The target is Fumarase D from Enterobacterales: MYSKESDELYDEMCRVVGDMVFTLHDFGVESKQMVIADALRTALASNNPERSELLVKAMEAAAKVLDR

The starting binder is a nanobody, numbered sequentially along its chain: EVQLVESGGRLVRTGGSLRLSCAASGYISRYSVMGWFRQAPGKEREVVAAITLFYDVTWYADSVKGRFTISRDNAKNTVYLQMNSLKPEDTAVYYCARANGRVNILHFEEAADYWGQGTQVTVSS

In silico complex, binder last:
Amino acid sequence: MYSKESDELYDEMCRVVGDMVFTLHDFGVESKQMVIADALRTALASNNPERSELLVKAMEAAAKVLDR
Amino acid sequence: EVQLVESGGRLVRTGGSLRLSCAASGYISRYSVMGWFRQAPGKEREVVAAITLFYDVTWYADSVKGRFTISRDNAKNTVYLQMNSLKPEDTAVYYCARANGRVNILHFEEAADYWGQGTQVTVSS
Repeated sequence: MYSKESDELYDEMCRVVGDMVFTLHDFGVESKQMVIADALRTALASNNPERSELLVKAMEAAAKVLDR
Repeated sequence: EVQLVESGGRLVRTGGSLRLSCAASGYISRYSVMGWFRQAPGKEREVVAAITLFYDVTWYADSVKGRFTISRDNAKNTVYLQMNSLKPEDTAVYYCARANGRVNILHFEEAADYWGQGTQVTVSS
């Protein structure tokens, strides 16, 4: 049984990956699995306090998935 | 209304380091792209580094990769350019710029809607 929280996390993970792919494309970078994962880890290291808890969890989870 | 003010440009020796600052006044959307451009005498202005404010994704021109680092401080509404291992060919007026929303790096100069006044960096032999 899925929870509302797990559904929200999955949706946010999809949005995060999509946003990252478009960002990388704008910067002329190929959106390979490892490149996306590296970009997410780099962004997380900045510890931007304006990010919601859901966003941070989604970024972390997406990086893990894409890092294999 | 947004105003961008660069500071930190000065004369340094080859191999030296320098940090430029770009302080923004007014509201900068978290979906903005901020960047540093430079223009050497007799050359076209070129983008050297960019950062997206939402995800802090960075881009660097090949000529500065490994030597320059763009970063930001949300609390101070400021973007930085750390320049290490400076070379005479880095001599230029450096400009801070902002584009609102998504921007392809190849079209950043055209998309930028706010520019700073520029700060001179001179690298001596």

All structures and binding effects described here are computed predictions, not measurements.

Design 1 introduces Y31N in CDR1 and Y55W in CDR2. Y31 has no persistent contact, while Y55 hydrogen-bonds to target D19 and rests against D19, M20 and M59. With these mutations, the nanobody ends up a stronger predicted binder, and this becomes the working design. W55 keeps those contacts and adds target V16, T23 and L40, while binder T52 reaches target T23 and binder R102 pairs with target D19. Because N31 stays unengaged, the larger ring is the likelier cause.

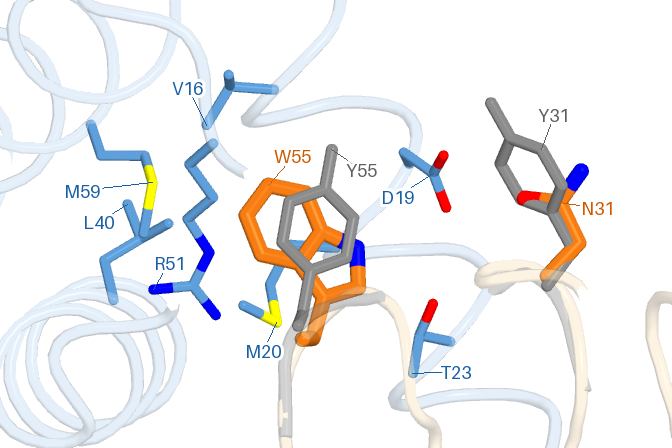
Y55W and Y31N near target V16, D19, M20 and L40, with old side chains gray, new ones orange and target residues blue. Only one of the repeated predictions is pictured each time, with dashes for its possible hydrogen bonds; the description keeps to bonds found in a majority of the models.

Design 2 combines F54Y, W55Y, W59S and I105V. Beside W55, the F54 backbone hydrogen-bonds to target R51; W59 and I105 contact target F27, and I105 bonds backbone to backbone with target D26. Here the mutations lower predicted binding. The backbone bonds survive and S59 adds a hydrogen bond to target F27, but Y55 misses target V16, L40 and M59. Reduced hydrophobic burial may be responsible.

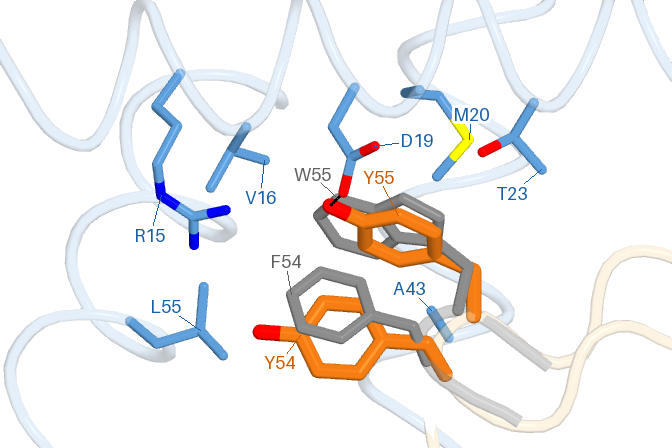
W55Y and F54Y near target V16, D19, M20 and L55.

Design 3 makes A50S and F54M in CDR2, where A50 grazes target F27 and the F54 backbone bonds to target R51. This form is predicted to grip the target less tightly. S50 contacts target F27 and M54 keeps the backbone bond, but binder R102 loses its salt bridge to target D19, which may contribute.

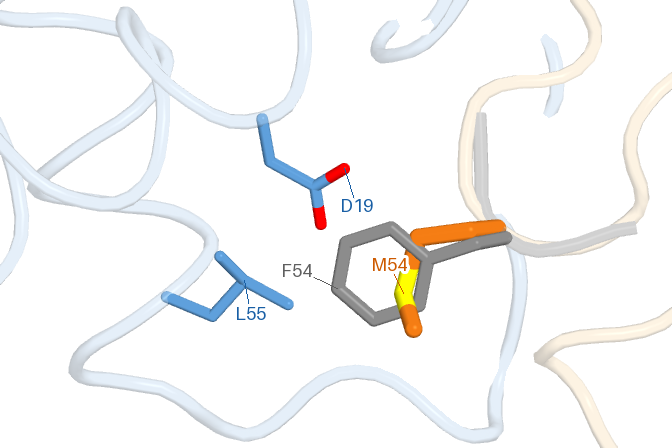
F54M near target D19 and L55.

Design 4 pairs W59I with R102E. W59 lies against target F27, while R102 in CDR3 contacts target F22 and forms salt bridges with D19 and D26. Predicted binding after these mutations is far weaker. No reliable pose emerges; a glutamate facing two aspartates is probably repelled, though losing the tryptophan may also matter.

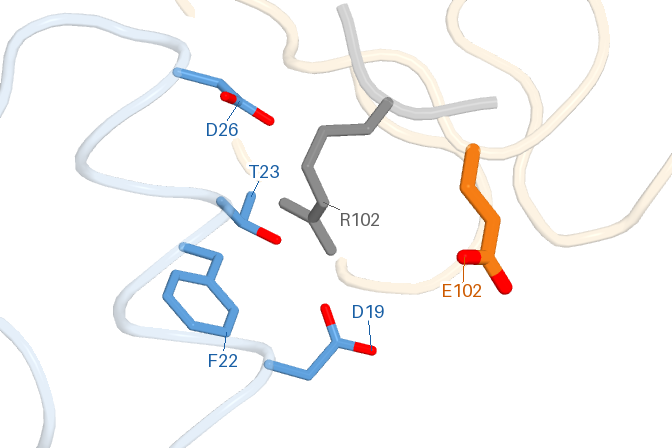
R102E, overlaid on the earlier pose, near target D19, F22 and D26.

Design 5 carries W55S and N104D. W55 covers the hydrophobic patch around target M20, and N104 skims target D26. Predicted affinity decreases sharply relative to the working design. The binder cannot be placed with confidence, plausibly because serine leaves the patch uncovered and aspartate brings like charges together.

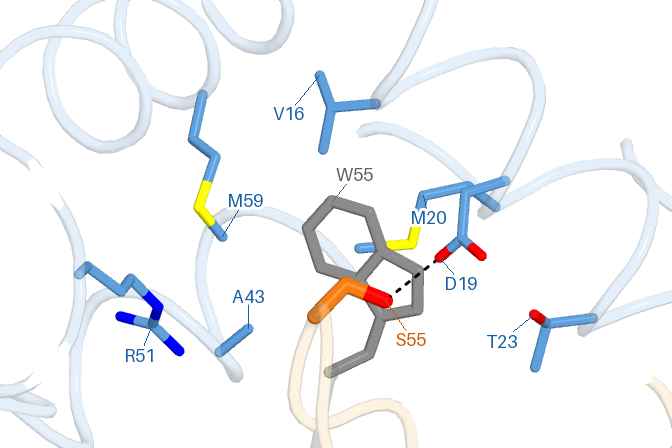
W55S near target V16, D19, M20 and M59.

Design 6 applies F54W, W55H and W59I to the CDR2 residues that meet target R51, the M20 patch and F27, respectively. If the binder acquires these mutations, the complex is expected to be far less stable. Its geometry is uncertain, but smaller side chains at 55 and 59 would bury less hydrophobic surface.

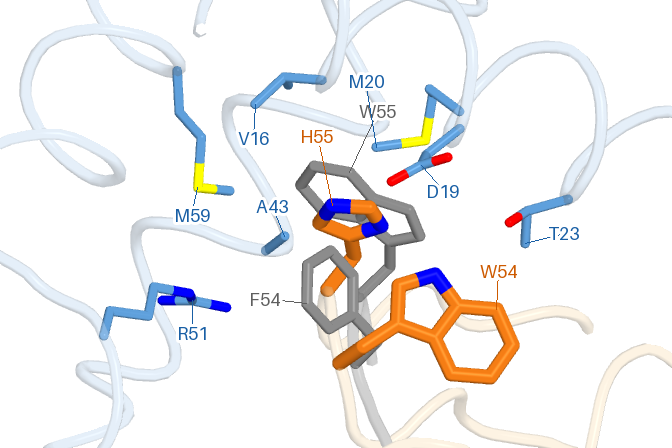
W55H and F54W near target D19, M20, R51 and M59.

Design 7 combines I28T, N31H, W55Y and H107Y. Of the replaced residues, only W55 steadily touches the target. With these swapped in, predicted binding ends up about level with the working design, which is retained. H31 meets target D19, and binder R30 pairs with target E12, albeit near the like-charged R15. These gains may offset the smaller ring at 55 and contacts lost by binder V33, T52 and R102.

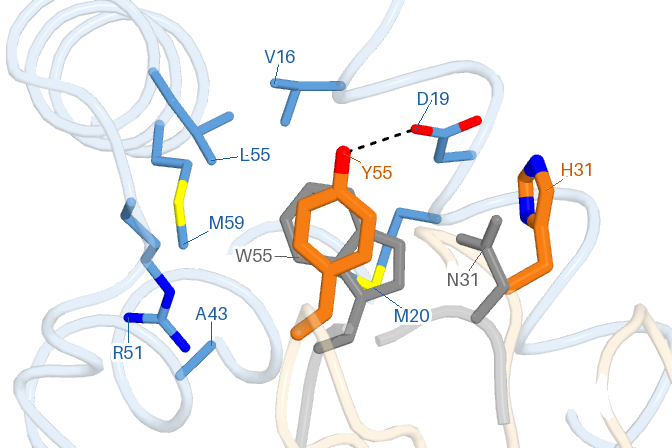
W55Y and N31H near target V16, D19, M20 and M59.

Design 8 introduces V33G in CDR1 and V103L, N104L and I105Y in CDR3. V33 and I105 rest on target F27, while V103 and N104 brush target D26. Here the mutations greatly lower predicted binding. No dependable pose results; glycine may remove support for the target's ring while bulkier CDR3 residues crowd it.

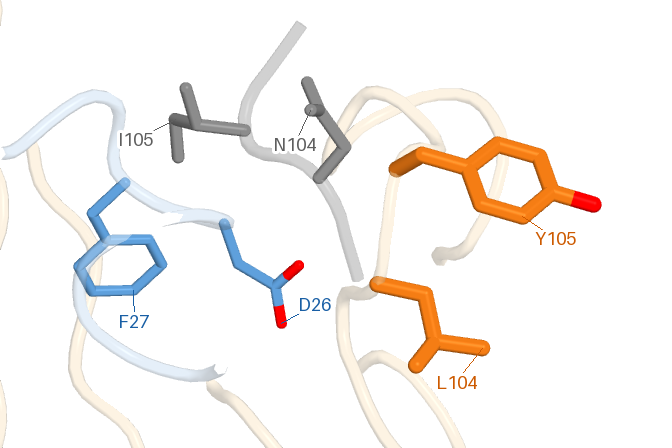
I105Y and N104L, overlaid on the earlier pose, near target D26 and F27.

Design 9 makes R30N, W55V, D56Q and T58K. W55 covers the target's M20 patch, D56 bonds to target S46 and R51, and R30 and T58 graze target E50 and F27, respectively. This form is modelled to grip the target far less tightly. Its placement is unresolved, and losing the ring at 55 is one plausible cause among several.

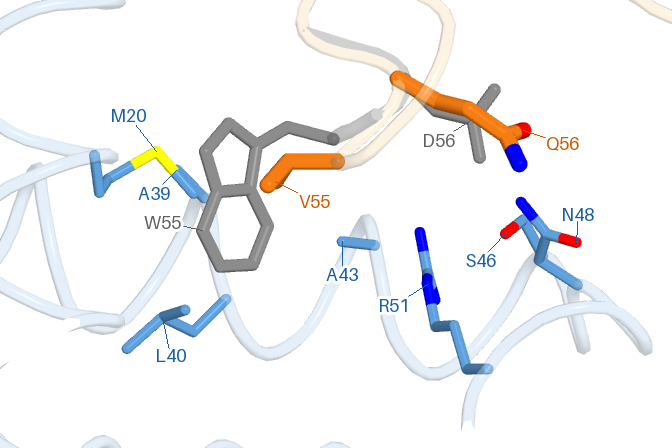
W55V and D56Q, overlaid on the earlier pose, near target M20, S46 and R51.

Design 10 carries I28T, W55Y and D56V. I28 has no lasting contact, W55 sits on the target's M20 patch, and D56 has a hydrogen bond to target S46 and a salt bridge to R51. Predicted binding after these mutations is stronger, making this the working design. T28 hydrogen-bonds to target E50, V56 rests against target A43, and Y55 holds target D19, M20 and M59. Binder R30 now bridges target E12 and D19, although binder V33, T52 and R102 lose contacts. Design 7 shares I28T and W55Y, which suggests that a nonpolar residue at 56 suits the target's alanine, but the two designs also differ at 31 and 107.

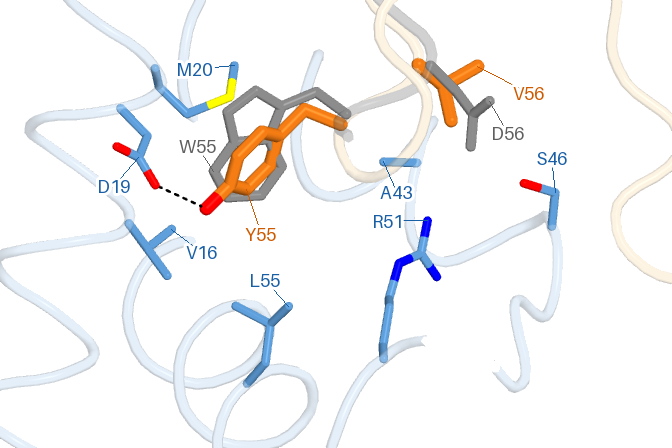
W55Y and D56V near target D19, M20, A43, S46 and R51.

Design 11 combines T52S, T58I, G101R and V103A. T52 lies against target F27, T58 and V103 only skim it, and G101 is unengaged. Predicted affinity increases over the working design, and all four mutations are carried forward. The new residues touch the target lightly at most, while binder V33 regains target F27. Smaller side chains at 52 and 103 may let the loops settle, but the contacts do not clearly explain the gain.

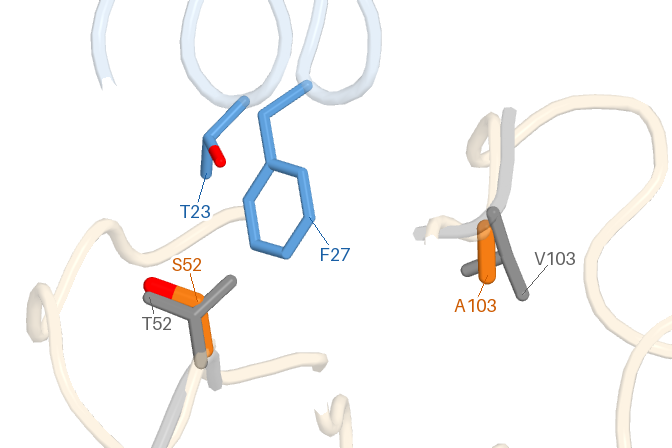
T52S and V103A near target T23 and F27.

Design 12 makes T28H and R30W in CDR1. T28 hydrogen-bonds to target E50, and R30 forms salt bridges with target E12 and D19. With these mutations, the complex is expected to be much less stable. H28 scarcely reaches target E50, W30 finds no steady partner, and binder L53, Y55 and R72 lose contacts with target N48, M59 and E50, respectively. Removing CDR1's polar anchors appears to loosen the wider interface.

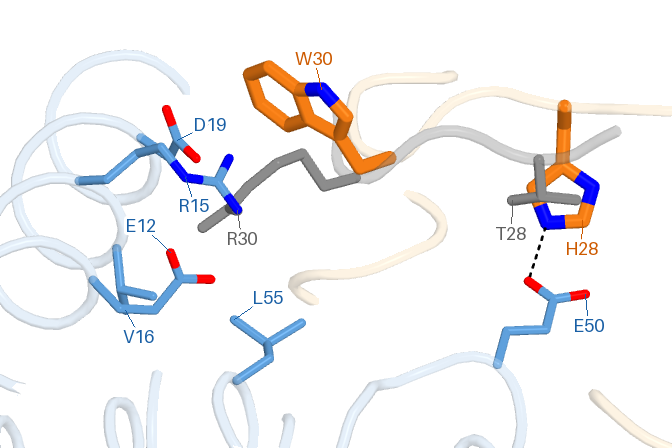
R30W and T28H near target E12, R15, D19 and E50.

Design 13 pairs R30N with A103N. R30 bridges target E12 and D19, whereas A103 only brushes target D26 and F27. Once both are swapped in, the nanobody ends up a far weaker predicted binder. The pose changes and neither asparagine holds a contact. Since A103 touches so little, the lost positive charge is the likelier cause.

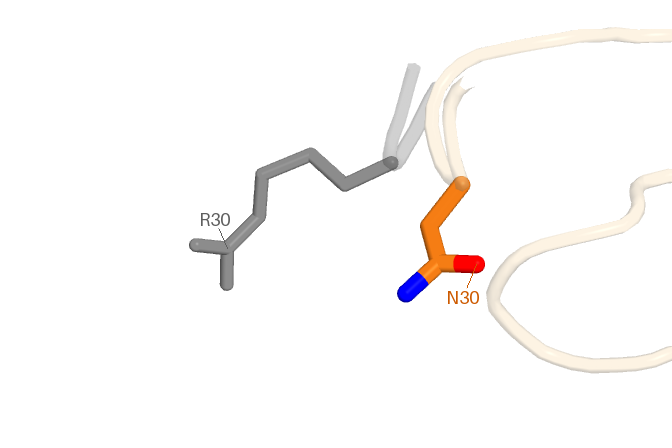
R30N, with the earlier binder overlaid on the new pose and no target residue close enough to draw.

Design 14 introduces Y55R, A103V and N104F. Y55 engages target D19, M20 and M59, while N104 contacts target D26 and A103 grazes it. Here the mutations lower predicted binding steeply. No trustworthy pose is found. Arginine may be a poor substitute for a ring against methionines, even with an aspartate nearby, and phenylalanine may not suit target D26.

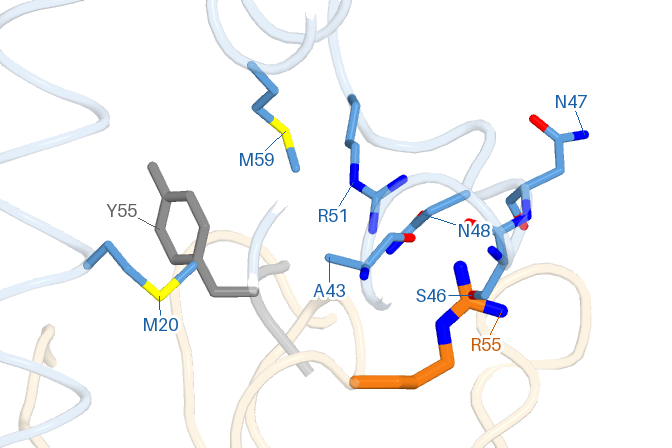
Y55R, overlaid on the earlier pose, near target M20, R51 and M59.

Design 15 carries A50G, I58E, W59L and R102Y. A50 and W59 contact target F27, I58 skims it, and R102 lies on target F22 while pairing with D26. This form is predicted to grip the target much less tightly. The pose is undetermined, but thinner packing around target F27 and the missing salt bridge could both contribute.

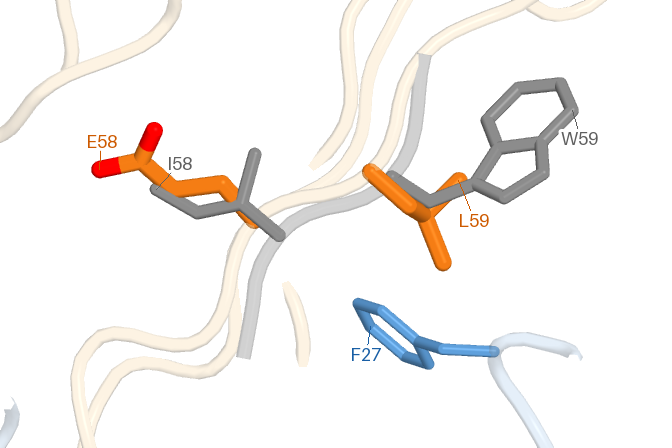
I58E and W59L, overlaid on the earlier pose, near target F27.

Design 16 makes R30Y and A50W. R30 pairs with target E12 and D19, and A50 sits against target F27. Computed binding after these mutations is far weaker. The binder adopts a different pose, in which W50 still meets target F27 but Y30 has no stable contact. Lost charge, added bulk or both may drive the shift.

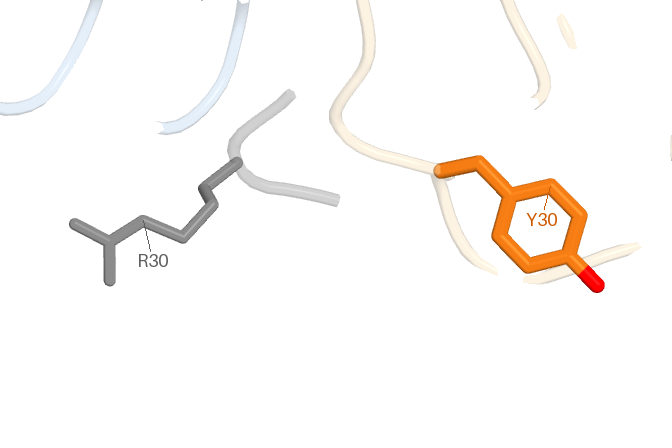
R30Y, with the earlier binder overlaid on the new pose and no target residue within drawing range.

Design 17 combines A50V, F54Y, Y55Q and A103Y. A50 and, marginally, A103 touch target F27; F54 lies along target E50, R51 and L55; and Y55 covers target D19, M20 and M59. Predicted affinity falls far below that of the working design. Without a reliable pose the cause is unclear, though the result matches the other designs lacking tyrosine or tryptophan at 55.

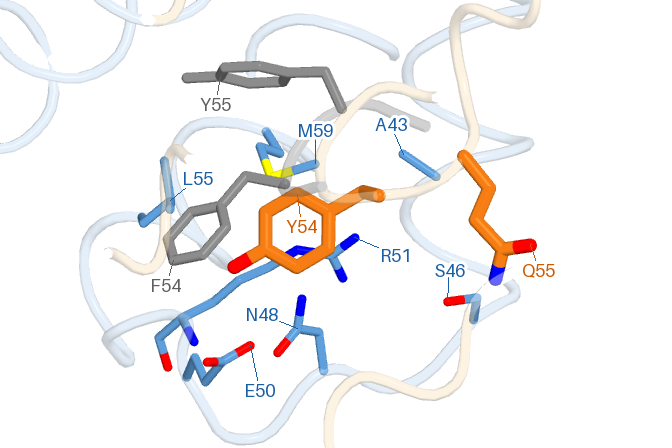
Y55Q and F54Y, overlaid on the earlier pose, near target E50, R51, L55 and M59.

Design 18 pairs L53I with V57G in CDR2. The L53 backbone hydrogen-bonds to target N48, and V57 nestles among target T23, L24 and F27. If the binder takes on both mutations, the complex is expected to be far less stable. No pose is well defined; glycine probably leaves a hydrophobic gap, and the β-branched isoleucine may distort the loop.

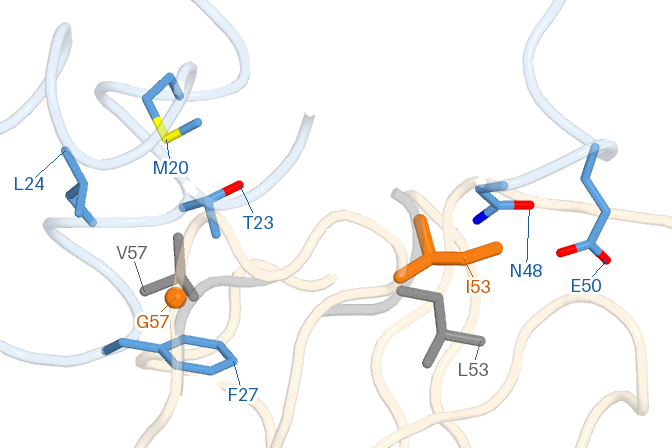
V57G and L53I, overlaid on the earlier pose, near target T23, L24, F27 and N48.

Design 19 introduces R30L and V56F. R30 bridges target E12 and D19, and V56 contacts target A43. With these swapped in, the nanobody ends up a much weaker predicted binder. L30 instead meets target N48 and E50, F56 meets target S46, and binder T28 and L53 lose their hydrogen bonds. Binder R102 regains target D19, apparently too little to compensate for these changes.

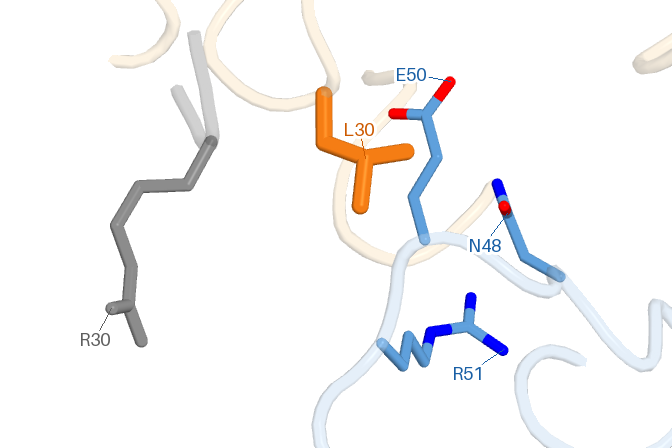
R30L, with the earlier binder overlaid on the new pose, near target N48, E50 and R51.

The best design overall is design 11, which is predicted to bind far better than the start. It carries I28T, Y31N, T52S, D56V, T58I, G101R and V103A, with position 55 back to tyrosine.

Its sequence is: EVQLVESGGRLVRTGGSLRLSCAASGYTSRNSVMGWFRQAPGKEREVVAAISLFYVVIWYADSVKGRFTISRDNAKNTVYLQMNSLKPEDTAVYYCARANRRANILHFEEAADYWGQGTQVTVSS

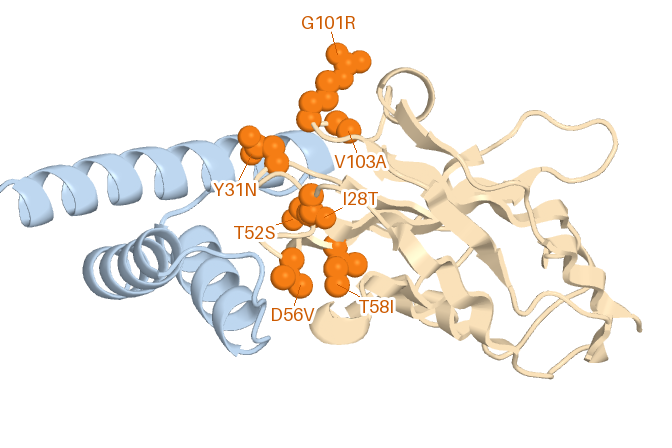
The whole final complex, with the target pale blue, the binder pale orange and side chains that differ from the start as orange spheres.

The predictions favor a binder that covers the target's helical hydrophobic surface and meets the neighboring acids with positive charge. Binder position 55 calls for tyrosine or tryptophan, either of which covers target M20 while hydrogen-bonding to D19. Binder V33, A50, V57, W59 and I105 supply nonpolar packing around target F27. Arginine at 30 pairs with target E12 and D19, and arginine at 102 with target D26. The target loop from S46 to R51 is held by binder T28, the backbone of L53 and F54, and framework R72 and N74, with a compact valine at 56 against nearby target A43.

The predictions disfavor other residues tried at 55, uncharged replacements for R30, acidic side chains facing target D26, and stripping down or overfilling the cluster around target F27. Because every design changes several residues at once, these preferences are inferences, best supported where the pattern recurs, at binder positions 30, 55 and 59.